The target is the CATRA-Associated Small Protein domain-containing protein from Nonomuraea.

Target sequence: MDRARAVTILRAISGYQLSEGRWARVDRALRALEEAARSGDQRAAALAVRDLDLVGPVRLRNRHGDPPRRPIPEETRERLNRLVVEFEEREPAEDG

Starting minibinder sequence: NRFIRRFRRLYRRLYRRYRRIEEEGLFEDEYLTEFVRDAIEEFVNLVADYDDYIDEEALYDLILDAYRRNGYNPRGLLQFIRFLYRKIMQ

In silico complex, binder last:
Amino acid sequence: MDRARAVTILRAISGYQLSEGRWARVDRALRALEEAARSGDQRAAALAVRDLDLVGPVRLRNRHGDPPRRPIPEETRERLNRLVVEFEEREPAEDG
Amino acid sequence: NRFIRRFRRLYRRLYRRYRRIEEEGLFEDEYLTEFVRDAIEEFVNLVADYDDYIDEEALYDLILDAYRRNGYNPRGLLQFIRFLYRKIMQ
């Protein structure tokens, strides 16, 4: 799994404006990533990162009005921040 | 039937794009993720043009969940989209 790409995806999420339902999907994927990282399951981690990339804002017509969009919920932000730190703290690299 | 023609055109284009990804070895997550999102978005938007009562976000998420449960298989995604098209047509 590419940790640099994972960090890029995670950082993009902090600026999303999503419906409450889609934030629940984001949070579920973040929890899956936490579990994968804790268990050392690299395949599960890669799939969770893919899910996070897939769950972002979508371009749908939503003819019956969009649900209210909200910034990242506080609990989700805390989880996101922990994950960003964790993935940035892997082995030091000499290239900057 | 306009819906049928639009779906055939969409499906052919998506299949051609999938084949290019497969043949050129473009299995990088970025290209595959973009294909998957585009395929689902285009199909849901097509259905929405003909069904004013569809919940587009719910349909998008249903298809995405099927893709995930089927092991993130892009060919399986296209097969599922075709399956849903057939259900709409019955």
């Amino acid at each position: 799994m590419d940790r640099a790409r994972a960090v890029t995806i995670l950082r993009a999420i902090s600026g999303y404006q999503l419906s409450e339902g889609r934030w629940a999907r984001v949070d579920r994927a973040l929890r899956a990533l936490e579990e994968a990282a804790r268990s050392g399951d690299q395949r599960a981690a890669a799939l969770a990162v893919r899910d996070l990339d897939l769950v972002g804002p979508v371009r749908l017509r939503n003819r019956h009005g969009d649900p209210p969009r909200r910034p990242i919920p506080e609990e989700t932000r805390e989880r996101l921040n922990r994950l960003v730190v964790e993935f940035e703290e892997r082995e030091p690299a000499e290239d900057g | 039937n306009r819906f049928i023609r639009r779906f055939r055109r969409l499906y052919r284009r998506l299949y051609r794009r999938y084949r290019r990804i497969e043949e050129e070895g473009l299995f990088e997550d970025e290209y595959l993720t973009e294909f998957v999102r585009d395929a689902i978005e285009e199909f849901v938007n097509l259905v929405a043009d003909y069904d004013d009562y569809i919940d587009e976000e719910a349909l998008y998420d249903l298809i995405l969940d099927a893709y995930r449960r089927n092991g993130y298989n892009p060919r399986g995604l296209l097969q599922f989209i075709r399956f849903l098209y057939r259900k709409i047509m019955q």

Every structure and binding outcome here comes from computational prediction, not from measurement.

Q: What does Y72D do to the starting design?

A: It brings a predicted loss, so the starting design stays. Tyr72, in a binder loop, rests against the target's Leu47, Arg50 and Asp51 and hydrogen-bonds to that aspartate. Asp72 forms a salt bridge with Arg50 but no longer reaches the other two. The charge pair seems a poor trade for the ring's broad surface.

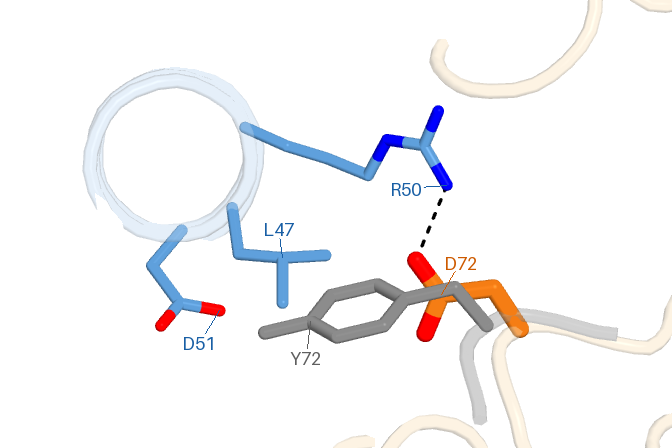
Y72D beside target Leu47, Arg50 and Asp51, with the old side chain gray, the new one orange and target residues blue. Only one of the repeated predictions is pictured each time, with dashes for its possible hydrogen bonds; the text goes by what most predictions agree on, which may be fewer bonds.

Q: How does R68K, in the binder's third helix, fare?

A: It is predicted to be tolerated, but offers no gain and is not kept. Like arginine, lysine pairs with target Asp51 while sitting near the positive target Arg25, so either cation appears to serve. Binder Tyr72 also loses its contacts with target Asp51, which suggests those contacts are dispensable.

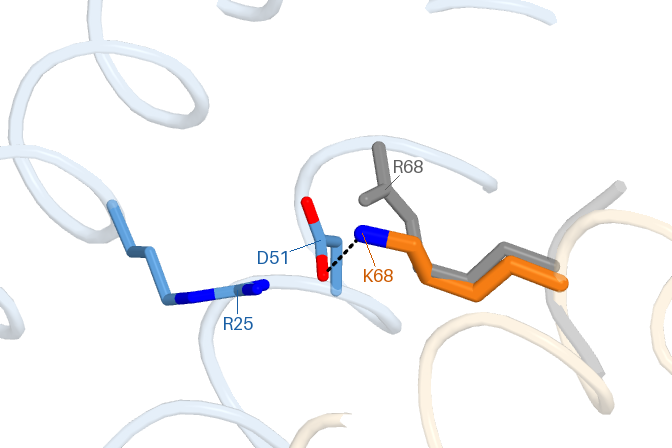
R68K with target Arg25 and Asp51.

Q: What happens with Y72E?

A: Predicted binding is weaker, and the edit is dropped. Glutamate makes a salt bridge to target Arg50 but reproduces none of the tyrosine's packing. Binder Arg37 and Tyr67 also lose touch with target Leu54. A longer acid apparently cannot stand in for the ring either.

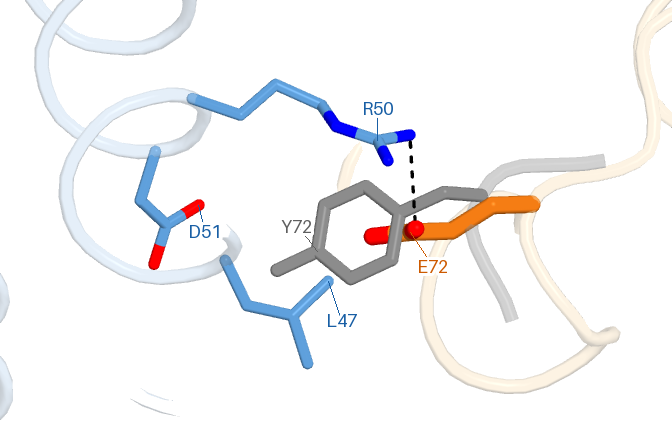
Y72E with target Leu47, Arg50 and Asp51.

Q: What if D29E, E30D and D65S are made together?

A: The combination is predicted to be damaging and is set aside. In the binder's second helix, Glu29 keeps the salt bridge to target Arg50 and now touches target Arg5. Asp30 still pairs with Arg5, but stops packing against it and lies near the negative target Asp53. In the third helix, Ser65 only grazes target Arg25, where aspartate made a salt bridge. Repulsion or the missing bridge could be responsible, but this design cannot separate them.

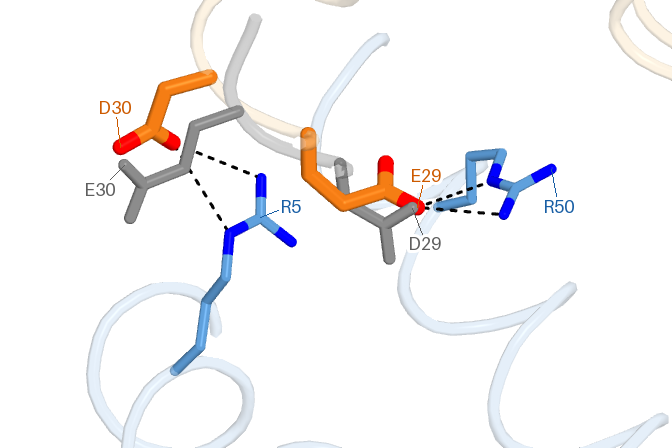
D29E and E30D with target Arg5 and Arg50.

Q: What is the effect of R37Y, in the second helix?

A: The predicted loss is large, so Arg37 stays. This binder arginine lies against target Leu54 and hydrogen-bonds to the target backbone at Leu54 and Pro57. With tyrosine, the binder cannot be placed reliably, leaving no new contacts to read. A stiff ring may be unable to mimic a flexible, positive side chain reaching for backbone oxygens.

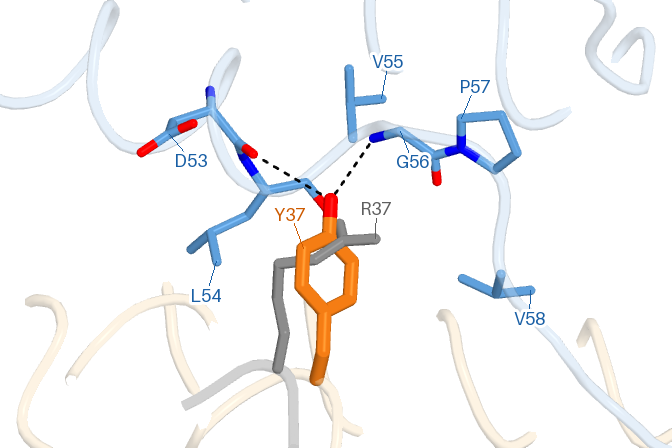
R37Y beside the target stretch from Asp53 to Val58.

Q: How does a design with R37F, A48E and Y67N do?

A: It is predicted to destabilize the complex greatly and is discarded. Besides removing Arg37's hydrogen bonds, it puts a charge at binder position 48, which only brushed target Arg63, and takes the binder's Tyr67 ring away from target Leu54. No trustworthy arrangement emerges. The result fits the idea that rings are unsuited to position 37, though any of these edits could contribute.

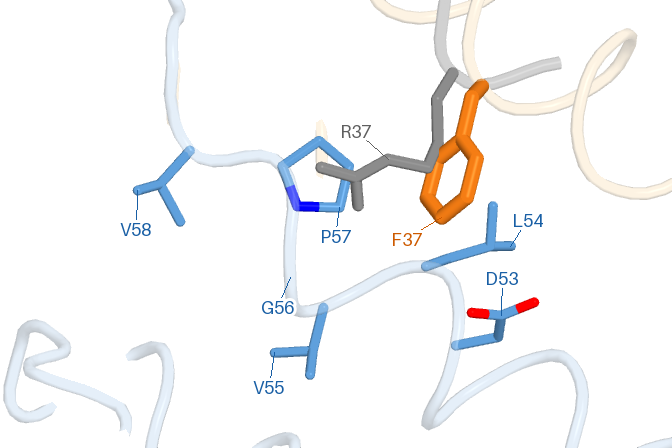
R37F beside target residues Asp53 through Val58.

Q: What comes of D38W, also in the second helix?

A: Predicted binding is about the same, and the edit is not carried forward. Binder Asp38 forms a salt bridge with target Arg59, whereas tryptophan finds no lasting partner. Binder Glu41 loses its bridge to Arg59 too, while the backbone of binder Ala48 gains a hydrogen bond to target Arg63. Either charge pairing with Arg59 matters little, or the new bond compensates.

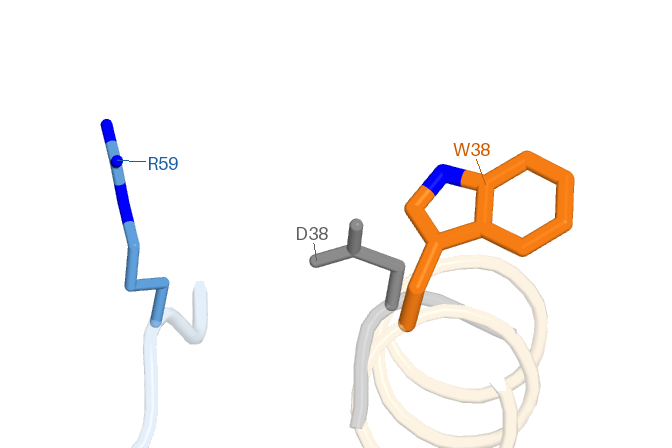
D38W with target Arg59.

Q: And E41N, D49K and D61E together?

A: They give a predicted loss, leaving the starting design in place. Binder Glu41 engages both the backbone and the charge of target Arg59, but the shorter Asn41 hardly reaches it. Lys49 gives up Asp49's salt bridges to target Arg61 and Arg63, as expected of a charge reversal. Glu61 preserves the bridges to target Arg22 and Arg25, making the other two edits the likelier causes.

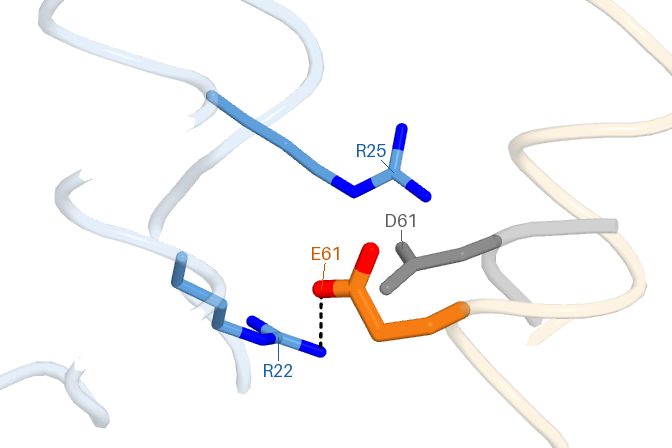
D61E with target Arg22 and Arg25.

Q: What do D29E, A58G and R75Y do as a set?

A: They are predicted to be advantageous, and this becomes the best design so far. Binder Asp29 pairs only with target Arg50, while the longer Glu29 also bridges to target Arg5. Positions 58 and 75, in the binder's third and fourth helices, make no consistent target contact before or after. The backbone of binder Ala48 gains a hydrogen bond to target Arg63. Glutamate's reach is a plausible explanation, but D29E is not tested alone and also appeared in a design with a predicted loss.

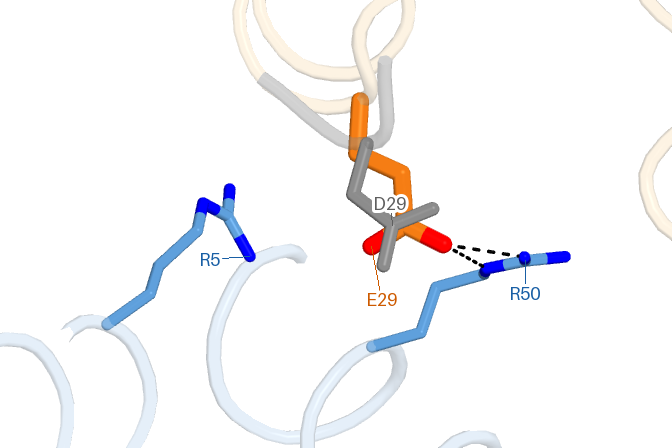
D29E with target Arg5 and Arg50.

Q: Building on that design, what about N45M, A48E and Y72K?

A: Predicted binding is far weaker, and none is kept. Binder Asn45 hydrogen-bonds to the target backbone at Arg59 and Arg61, which methionine's side chain cannot imitate. Glu48 adds bulk where alanine sits against target Arg63, and Lys72 replaces the ring with a positive charge near target Arg50. All are possible causes, but the modelled complex is too uncertain to show new contacts.

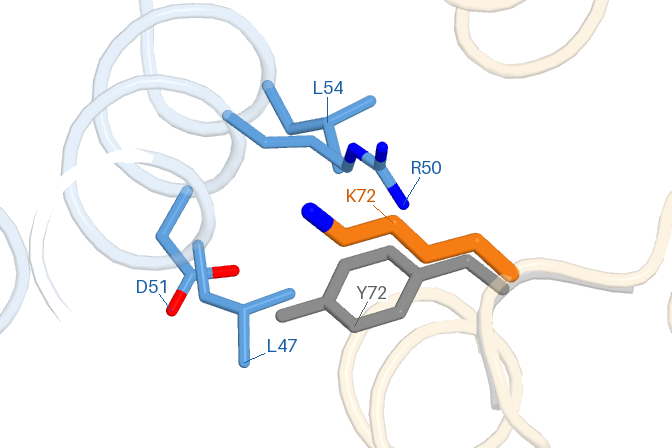
Y72K laid onto the earlier design's pose, with target Leu47, Arg50, Asp51 and Leu54.

Q: How does the complex respond to E41F, N45D and D65P?

A: These edits are predicted to be severely damaging and are left behind. Binder Glu41 and Asn45 both hydrogen-bond to the backbone of the target loop around Arg59, and binder Asp65 pairs with target Arg25. There is no dependable model of the new interface. On chemical grounds, phenylalanine cannot make those hydrogen bonds, aspartate lacks asparagine's donor group, and proline may distort the third helix.

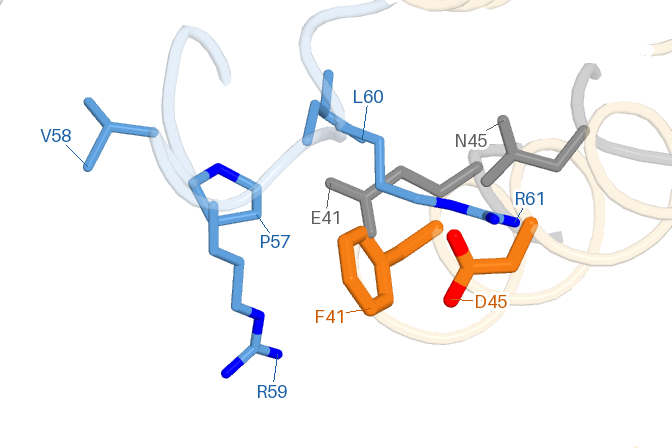
E41F and N45D beside the target loop from Pro57 to Arg61.

Q: What does Y72S do by itself?

A: It causes a large predicted loss, so tyrosine remains. In the best design so far, the ring covers target Leu47, Arg50, Asp51 and Leu54. Serine offers just a hydrogen bond to Arg50, and contacts shift elsewhere, with binder Thr33 losing its bond to target Asp53. Together with the aspartate and glutamate results, this suggests the site needs a large packing surface.

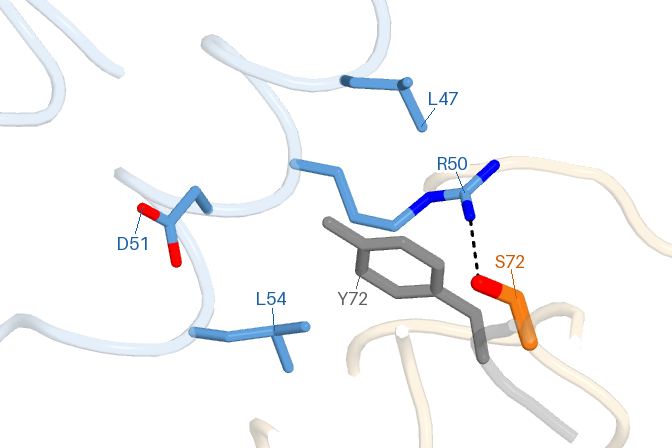
Y72S with target Leu47, Arg50, Asp51 and Leu54.

Q: Where does E56N, in the third helix, lead?

A: It is predicted to stabilize the complex and joins the best design so far. Binder Glu56 lies along target Leu60, Arg61 and Asn62, bonding to that loop's backbone. Asn56 retains the Leu60 contact and the Arg61 backbone bond, lets go of Asn62, and both touches and hydrogen-bonds to target Arg63. The backbone of the binder's own Asp51 also gains a bond to Arg63. A shorter amide, able to donate and accept hydrogen bonds, may let the loop settle closer.

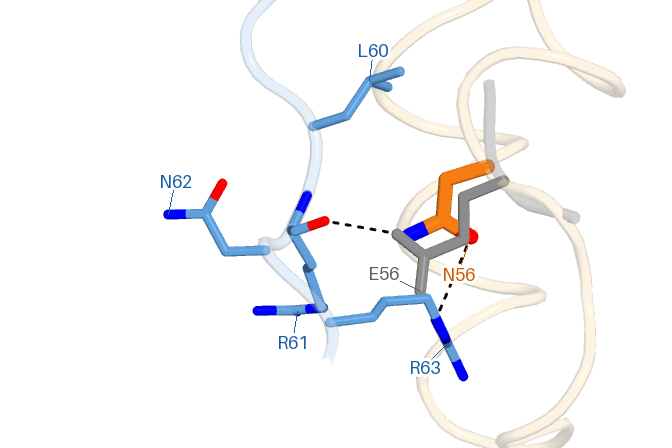
E56N with target Leu60, Arg61, Asn62 and Arg63.

Q: What follows from adding L32I, R37K and P74E?

A: The result is a large predicted gain, and all three are carried forward. Binder Arg37, which by now pairs with target Asp53, becomes a lysine that bonds to the backbone of target Pro57 and leans on Val58. Unlike the rings tried here, it remains flexible and positive. In the fourth helix, Glu74 makes a salt bridge to target Arg50 where proline had no stable contact. Binder Tyr67 gains a hydrogen bond to that arginine, while Ile32, at a position previously out of contact, merely skims it. Fuller engagement of Arg50 may help, but no single edit can take the credit.

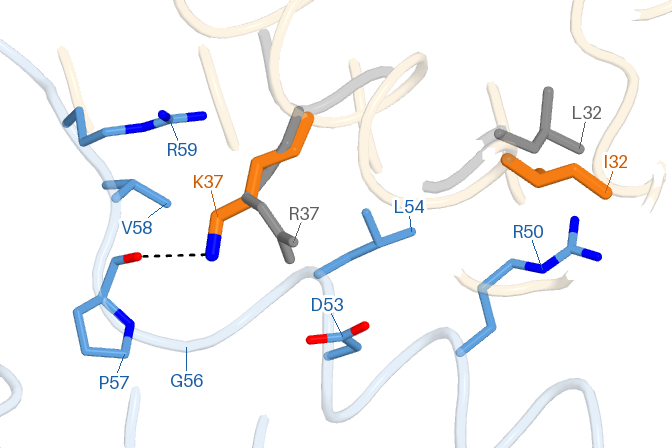
R37K and L32I with target residues including Arg50, Asp53, Pro57 and Val58.

Q: How do E29W, D49W and D61W affect this design?

A: Predicted binding becomes much weaker, so the acids stay. Trp29 spreads over target Arg5, Ile9, Val49, Arg50 and Asp53, Trp49 meets target Arg61, and Trp61 lies against target Arg22, Arg25 and Val55. Yet these binder positions give up their salt bridges to Arg50, Arg61, Arg22 and Arg25. On such an arginine-rich surface, extra bulk apparently does not replace complementary charge.

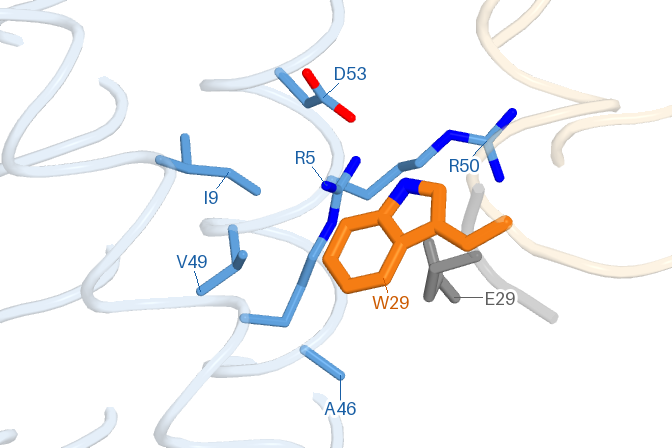
E29W with target Arg5, Ile9, Ala46, Val49, Arg50 and Asp53.

Q: What about E41Q, D52W and D61H?

A: This set is predicted to destabilize the complex and is not adopted. Gln41 keeps the backbone bond to target Arg59 but loses the salt bridge. Trp52, in a binder loop, loses Asp52's backbone bond to target Arg63. His61 touches target Arg22 and Arg25 and hydrogen-bonds to the latter, without aspartate's salt bridges. Since D38W shed the Arg59 bridges at no evident cost, positions 52 and 61 may matter more.

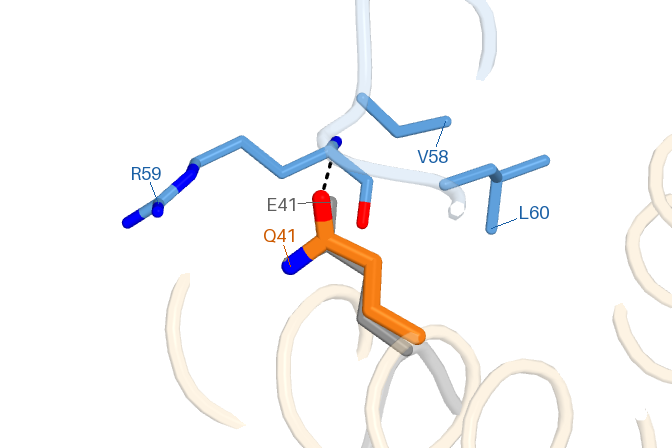
E41Q with target Val58, Arg59 and Leu60.

The best design overall carries D29E, L32I, R37K, E56N, A58G, P74E and R75Y. Its predicted binding is far stronger than the starting design's, and its interface is modelled with confidence.

Final sequence: NRFIRRFRRLYRRLYRRYRRIEEEGLFEEEYITEFVKDAIEEFVNLVADYDDYIDNEGLYDLILDAYRRNGYNEYGLLQFIRFLYRKIMQ

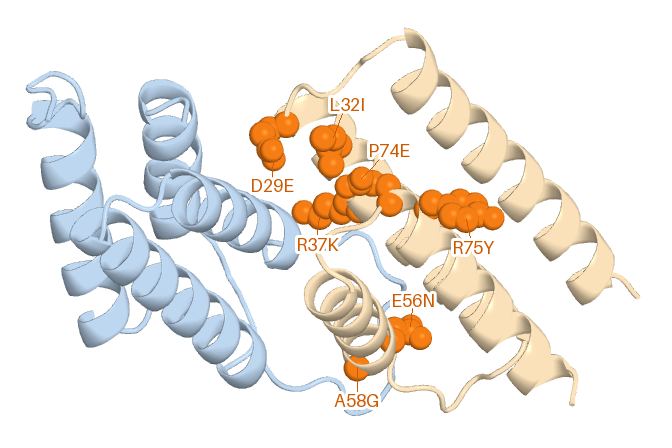
The final complex, with the target pale blue, the binder pale orange and side chains that differ from the start as orange spheres.

The predictions favor a binder that meets this target's arginines with acids: Glu29 and Glu74 at target Arg50, Asp49 at target Arg61, and Asp61 and Asp65 around target Arg22 and Arg25. That evidence comes from combined edits, so the pattern is firmer than any one assignment. Binder Asp38 appears optional, and position 68 accepts arginine or lysine opposite target Asp51.

Along the target loop from Pro57 to Arg63, they favor hydrogen-bonding side chains, namely binder Lys37, Glu41, Asn45 and Asn56, the last supported by an isolated edit. They also favor keeping the Tyr72 ring against target Leu47 and Arg50. Binder Val36, Val44, Tyr60 and Leu64 cover target Leu54, Val58 and Leu60 in the model, though no edit tests them. The predictions argue against small or charged residues at binder position 72, aromatic rings at 37, and trading away several acids or backbone-binding side chains at once.